Engineer: The target is the bacterial transcriptional activator HlyU: MPYLKGAPMNLQEMEKNSAKAVVLLKAMANERRLQILCMLLDNELSVGELSSRLELSQSALSQHLAWLRRDGLVNTRKEAQTVFYTLSSTEVKAMIELLHRLYCQANQ

The starting design is a 78-residue minibinder: SREPYEELLNMMVFIANVFKDEKLRENSFKVIERLEKLYEKAEKEGNIKRQEKALMGMLGFALYLAFQYKIEKAKENQ

Predicted structure:
């Protein structure tokens, strides 16, 4: 019963993957975190760049970024004194691209 | 091309498999199977609009499943 397709997985792996899926879906349902994830689609941006584009204070933005990083949805790279953010995986990117296609283009 | 569909399907299956409530789990899989059939039929027919509608339905149901997952976890019945 645990598989509609693909190879069998043990219960622990299924629980881990379900938790990761819920984390991504929950972030996508949060307006500010979705905006951040969308800005990082095909981009690597610093806190300053994100703050400027989203018109969000750096302290509020940093809280969202910390949540996204802890949840494994973004990665960071340091260059000198600047930290840059990217989407963590092709799976995250694929889901953000889907949302963009389905809801940002539907009424055009 | 099929990446968004396959990812959504996997996410729904992973979440539904860990529900402890048997009725919720069974009903979830019925909906997942129906959505899978709708998308695959639209794909086979080359109907892009119906593929996108199926993907919207899959996304909506995935969000529902994530919500139900949080309710079950809040109970911590395990």
């Amino acid at each position: 019963m645990p598989y509609l397709k693909g190879a069998p997985m043990n219960l622990q792996e299924m629980e881990k993957n379900s938790a990761k899926a819920v984390v991504l879906l929950k972030a996508m349902a949060n307006e500010r975190r979705l905006q951040i994830l969308c800005m990082l689609l095909d981009n690597e941006l610093s806190v300053g760049e994100l703050s400027s584009r989203l018109e969000l204070s750096q302290s509020a933005l940093s809280q969202h970024l910390a949540w996204l990083r802890r949840d494994g949805l973004v990665n960071t790279r340091k260059e000198a004194q600047t930290v840059f953010y990217t989407l963590s995986s092709t799976e995250v990117k694929a889901m953000i691209e889907l949302l963009h296609r389905l809801y940002c283009q539907a009424n055009q | 091309s099929r990446e968004p569909y396959e990812e959504l399907l996997n996410m729904m299956v992973f979440i539904a498999n860990v529900f402890k409530d048997e009725k919720l789990r069974e009903n979830s899989f019925k909906v997942i199977e129906r959505l899978e059939k709708l998308y695959e039929k639209a794909e086979k027919e080359g109907n892009i609009k119906r593929q996108e509608k199926a993907l919207m339905g899959m996304l909506g149901f995935a969000l529902y499943l994530a919500f139900q997952y949080k309710i079950e976890k809040a109970k911590e019945n395990q």

Where do they meet?

Analyst: Binder helices 1 and 3 lie against a largely helical, hydrophobic site, including target Met14, Val22, Leu25, Met95, Leu98 and Leu102, with positive charges at Lys26 and Arg101. Every structure and binding effect here is a computational judgment of a modelled interface, not a measurement.

Engineer: With the starting design as our template, which way does N10S/L63E move binding?

Analyst: Downward, the prediction says. Binder Asn10 has no steady contact, while Leu63 in helix 3 rests on target Leu25. The variant cannot be placed reliably. A charge beside that leucine is a plausible cause, though the replacements are not separated.

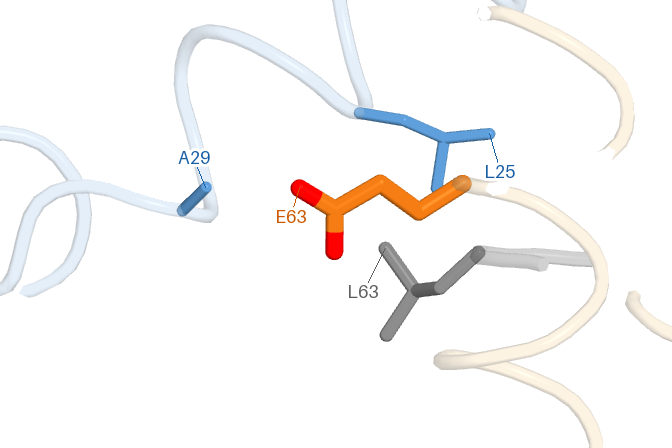
L63E is shown near target Leu25 and Ala29, with the old side chain gray, the new one orange and target residues blue. Dashes in these pictures mark polar contacts in a single prediction; the text goes by what most predictions agree on, which may be fewer bonds.

Engineer: Is N17K worth pursuing?

Analyst: No, it is predicted to bind worse. Binder Asn17 in helix 1 touches target Pro2 and Met14, and with lysine no dependable complex emerges. The longer, charged side chain may fit poorly against these nonpolar neighbours.

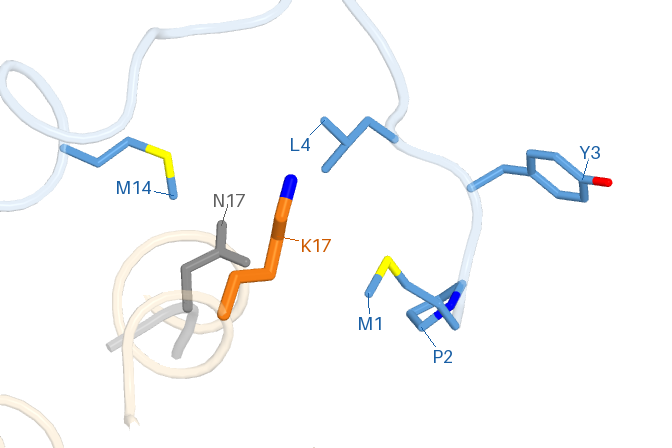
N17K is shown with target Pro2, Tyr3, Leu4 and Met14.

Engineer: Would E7R/Y69S strengthen the grip?

Analyst: No, the modelled grip weakens. Binder Glu7 lies against target Glu91, and binder Tyr69 against target Val22. Arginine might seem a good partner for Glu91, but the variant's placement is too uncertain to show any pairing. Losing the tyrosine ring could also matter.

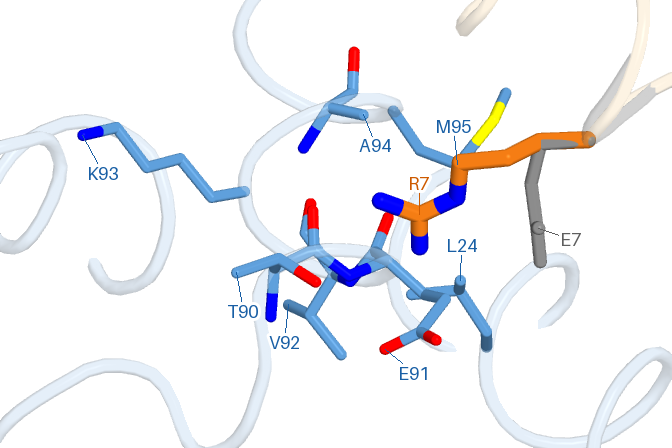
E7R is overlaid on the earlier design's pose, near target Glu91, Ala94 and Met95.

Engineer: If the template acquires K70E, where does binding go?

Analyst: Upward, by prediction. Binder Lys70 in helix 3 touches target Val22 and sits near the like charge of Lys26. Glutamate keeps the Val22 contact and forms a salt bridge with Lys26, probably turning repulsion into attraction. Binder Leu9 and Asn17 lose touch with target Lys5 and Pro2, respectively. This variant becomes the template.

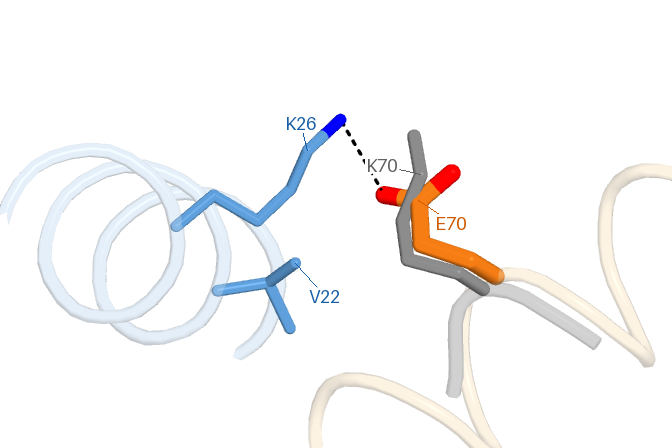
K70E is shown beside target Val22 and Lys26.

Engineer: Is F14Q/A66N worth taking further?

Analyst: No, its computed binding is far worse. Binder Phe14 in helix 1 nestles among target Leu4, Met9, Met14, Asn17 and Ser18, while binder Ala66 in helix 3 meets Val22 and Leu25. Both replacements bring polar amides to nonpolar contacts, so either could explain why no reliable arrangement appears.

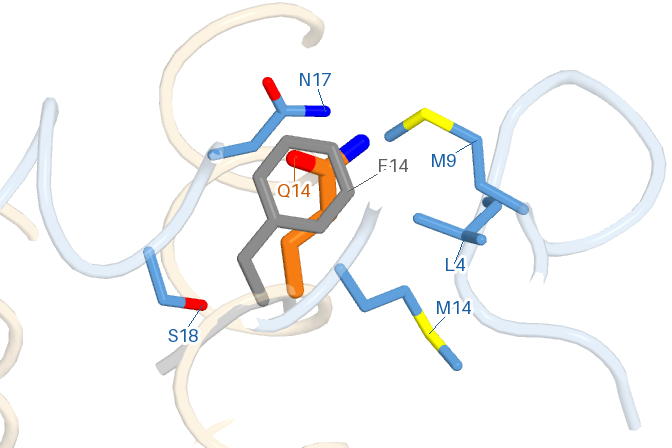
F14Q is shown among target Leu4, Met9, Met14, Asn17 and Ser18.

Engineer: Would L55S/L59S tighten the hold?

Analyst: No, the predicted hold is much weaker. These helix 3 leucines meet target Leu98 and Leu99, respectively, and the variant has no convincing placement. Small, polar serines presumably cannot cover that hydrophobic patch, though each one's share of the loss is unknown.

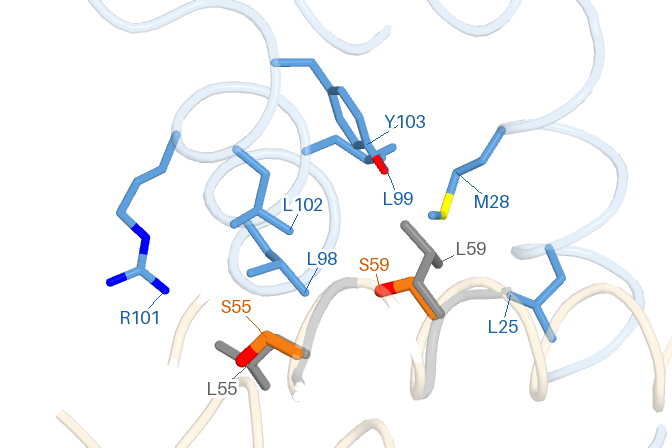
L55S/L59S is overlaid on the earlier design's pose, near target Leu98, Leu99, Leu102 and Tyr103.

Engineer: Suppose the template takes S1L/F67D. Which way does binding move?

Analyst: It is expected to rise. Neither original residue has a steady contact. Leu1, at the binder's tip, now reaches target Arg101, and Asp67 in helix 3 grazes target Lys26. However, binder Glu70 loses its salt bridge to Lys26, and binder Glu3 leaves target Ala94. Added packing or extra negative charge may help, but the contacts do not settle it. Both replacements enter the template.

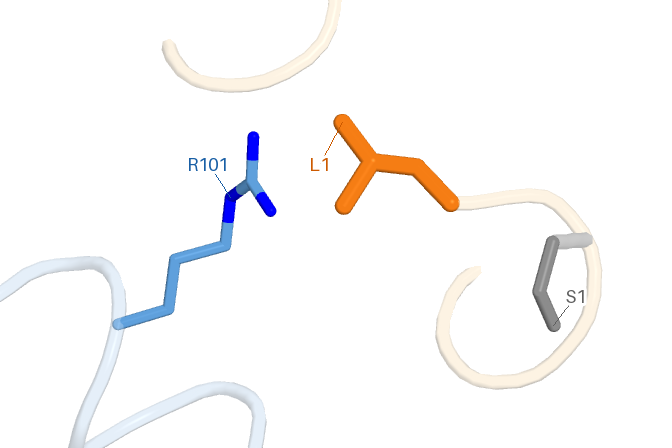
S1L is shown near target Arg101, with the old binder laid onto the new pose.

Engineer: Is P4A worth pursuing for binding?

Analyst: No, predicted binding is worse. Proline and alanine both touch target Leu98 from early in helix 1. Binder Glu3 regains target Ala94, while binder Phe14 loses target Leu4. These shifts offer no clear explanation.

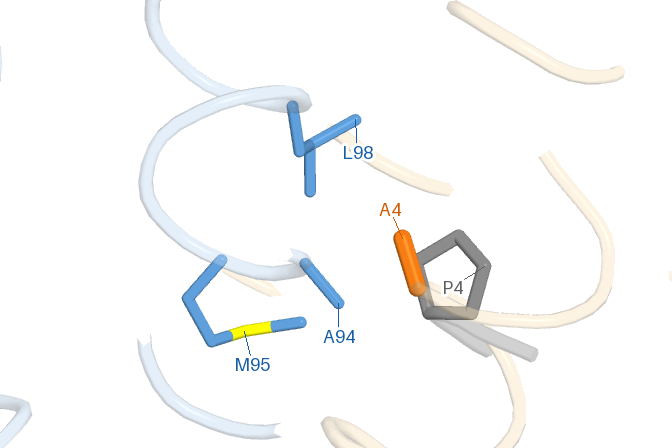
P4A is shown with target Ala94, Met95 and Leu98.

Engineer: Would F14E/M56F improve the grip?

Analyst: No, it loosens in the prediction. At binder position 14, glutamate keeps target Asn17 but gives up Leu4, Met9 and Ser18. In helix 3, Phe56 keeps target Leu102 but lacks methionine's contact with Tyr103. Binder Ile15 and Val18 also part from target Ser18 and Glu15. Packing thins in both helices, so either replacement may contribute.

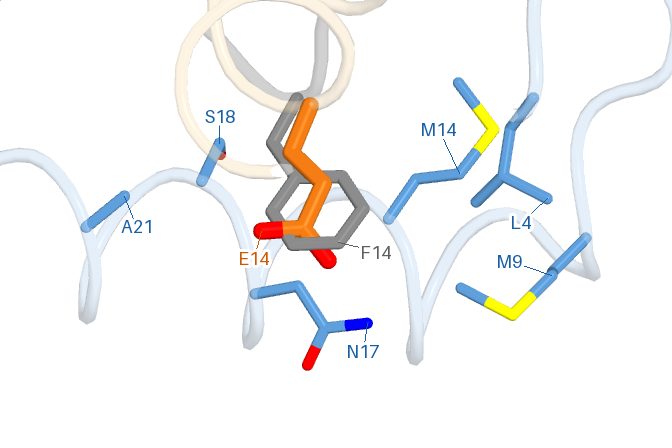
F14E is shown among target Leu4, Met9, Met14, Asn17 and Ser18.

Engineer: Where would F14R/E36Q take binding?

Analyst: Downward, as modelled. Binder Arg14 gains a salt bridge to target Glu91, but retains only Asn17 of the ring's partners. In helix 2, Gln36 lacks glutamate's contact with target Tyr3, and binder Ile15 loses target Ser18. The new charge pair apparently cannot repay the lost packing.

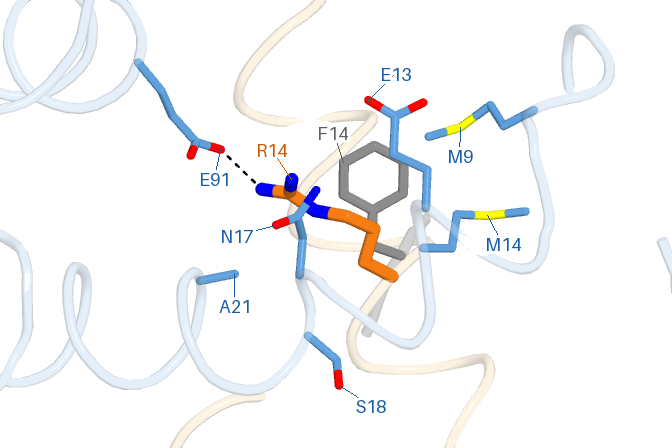
F14R is shown with target Met9, Met14, Asn17, Ser18 and Glu91.

Engineer: Does L1D/L63F merit pursuing?

Analyst: Yes, it is predicted to bind better. Binder Asp1 gives up leucine's contact with target Arg101. Binder Phe63 keeps target Leu25 and extends to Met28 and Ala29. The larger ring covering more hydrophobic surface is the likelier explanation, though no variant isolates it. This pair joins the template.

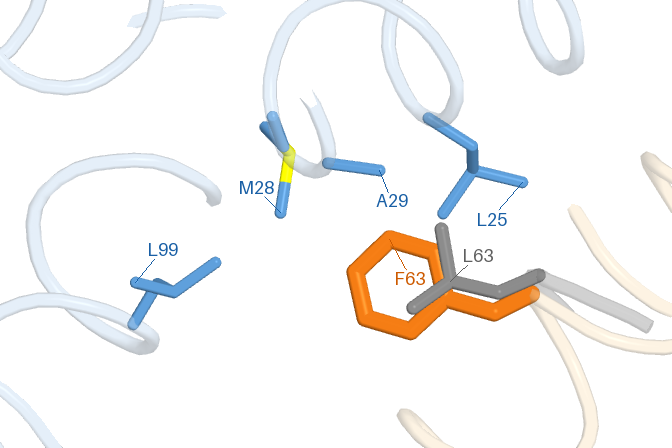
L63F is shown with target Leu25, Met28, Ala29 and Leu99.

Engineer: Would E52D strengthen the hold?

Analyst: No, computed binding stays about level, so the template keeps Glu52. Either acid at this helix 3 position pairs with target Arg101 and leans on Leu102, suggesting that the shorter side chain reaches well enough.

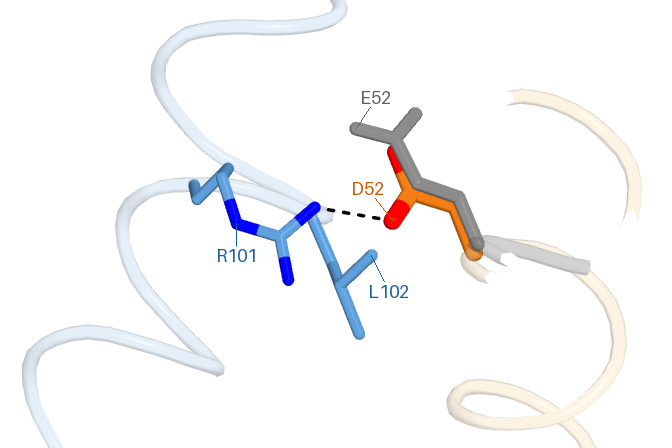
E52D is shown beside target Arg101 and Leu102.

Engineer: If the template gets F14T, how does binding respond?

Analyst: It is predicted to fall. Threonine still touches target Asn17 and Ser18 but loses Met9 and Met14, and binder Glu70 no longer packs against target Lys26. As a lone replacement, this supports the inference that position 14 needs hydrophobic bulk to reach the methionines.

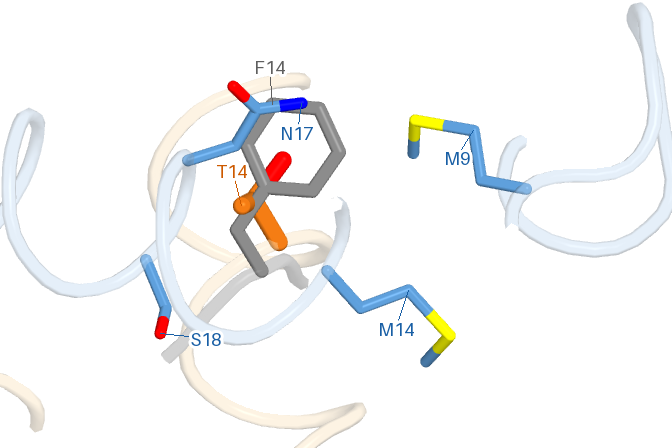
F14T is shown among target Met9, Met14, Asn17 and Ser18.

Engineer: Is L8D worth following up?

Analyst: No, modelled binding is far worse. Binder Leu8 in helix 1 sits against target Met95, and with aspartate there is no trustworthy complex. Pressing a charge against that nonpolar side chain probably costs both hydration and packing.

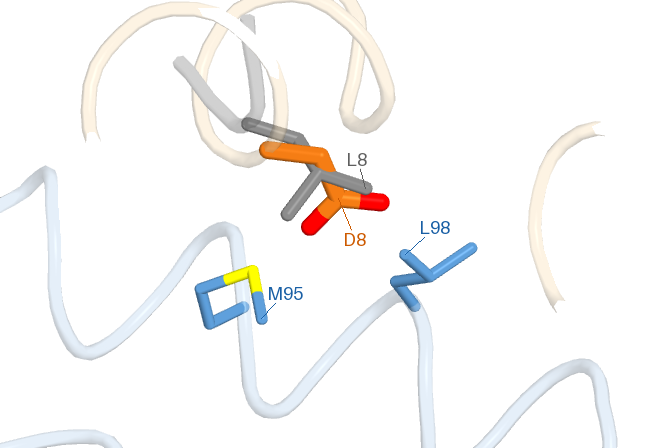
L8D is shown near target Met95 and Leu98.

Engineer: Would E7H give a firmer grip?

Analyst: No, the expected grip is roughly unchanged, and Glu7 stays. Histidine keeps the helix 1 contact with target Glu91 and adds Met95, while binder Met11 loses target Leu25. The gain and loss may offset each other.

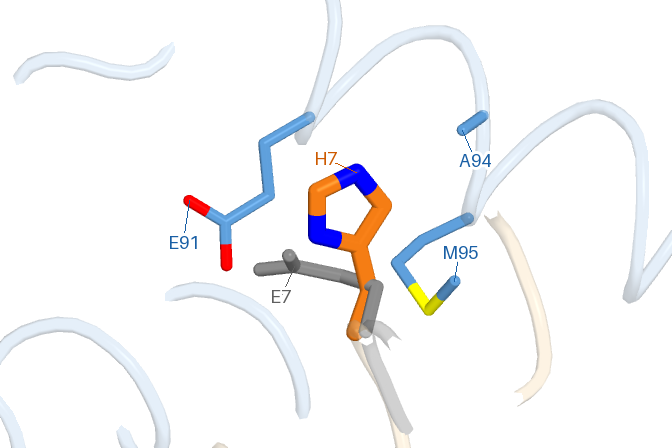
E7H is shown with target Glu91, Ala94 and Met95.

Engineer: Which direction would M11Y send binding?

Analyst: Downward, according to the prediction. Binder Met11 in helix 1 fits among target Ala21, Leu24, Leu25 and Met95. Tyrosine keeps all but Leu25. Elsewhere, binder Glu52 loses its salt bridge to target Arg101, and binder Asn17 picks up target Met1. The rigid ring may shift the binder where flexible methionine fits comfortably.

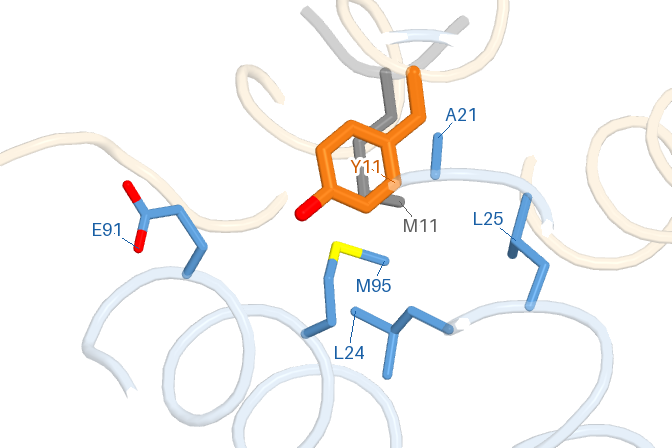
M11Y is shown among target Ala21, Leu24, Leu25 and Met95.

Engineer: Is E3R worth adopting?

Analyst: Not for binding, which is predicted to stay about the same. Both side chains touch target Ala94 from helix 1, so charge seems to matter little here. The template keeps Glu3.

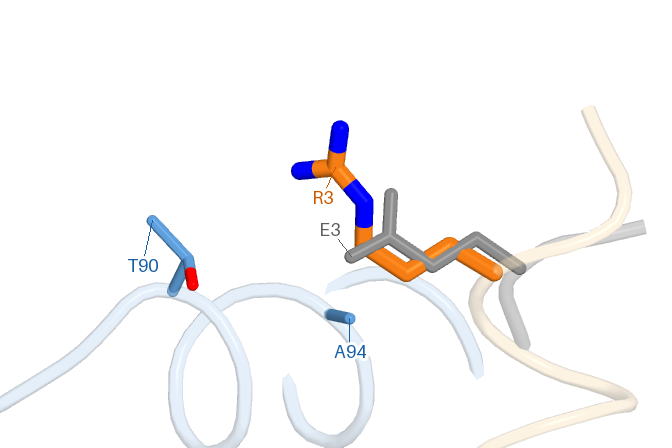
E3R is shown near target Thr90 and Ala94.

Engineer: Which design ranks highest overall?

Analyst: The template carrying S1D/L63F/F67D/K70E relative to the start: DREPYEELLNMMVFIANVFKDEKLRENSFKVIERLEKLYEKAEKEGNIKRQEKALMGMLGFAFYLADQYEIEKAKENQ

Its predicted binding is far better than the starting design's, and its interface is modelled with confidence. Binder Asp67 and Glu70 both form salt bridges with target Lys26.

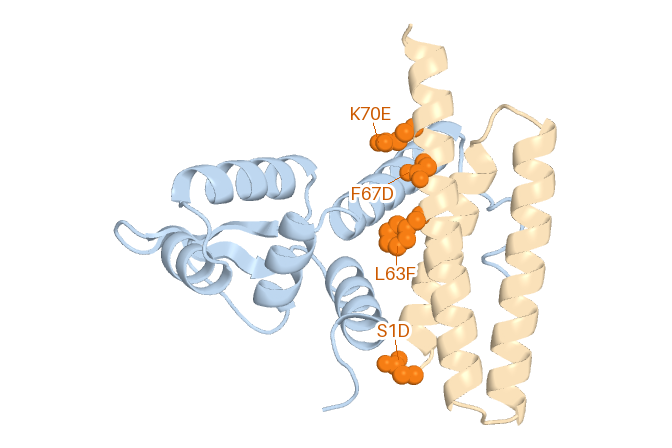
The whole complex shows the target in pale blue and the binder in pale orange, with side chains that differ from the start as orange spheres.

Engineer: What does this target want from a binder?

Analyst: The predictions favor a broad hydrophobic face. On binder helix 1, that means leucine at 8 against target Met95, flexible methionine at 11 by Leu24 and Leu25, and phenylalanine at 14 reaching Met9 and Met14. Binder Pro4 and Asn17 are also worth keeping. On helix 3, paired replacements suggest leucines at 55 and 59 for target Leu98 and Leu99, methionine at 56 for Leu102 and Tyr103, an aromatic ring at 63 for Leu25, Met28 and Ala29, and a small nonpolar residue at 66.

They also favor acids facing the target's positive charges: glutamate at 70, perhaps helped by aspartate at 67, for Lys26, and either acid at 52 for Arg101. Binder positions 3 and 7 tolerate some change. The predictions argue against a positive charge beside target Lys26, tyrosine at binder position 11, and polar or charged side chains in the hydrophobic face, even when they offer a new salt bridge.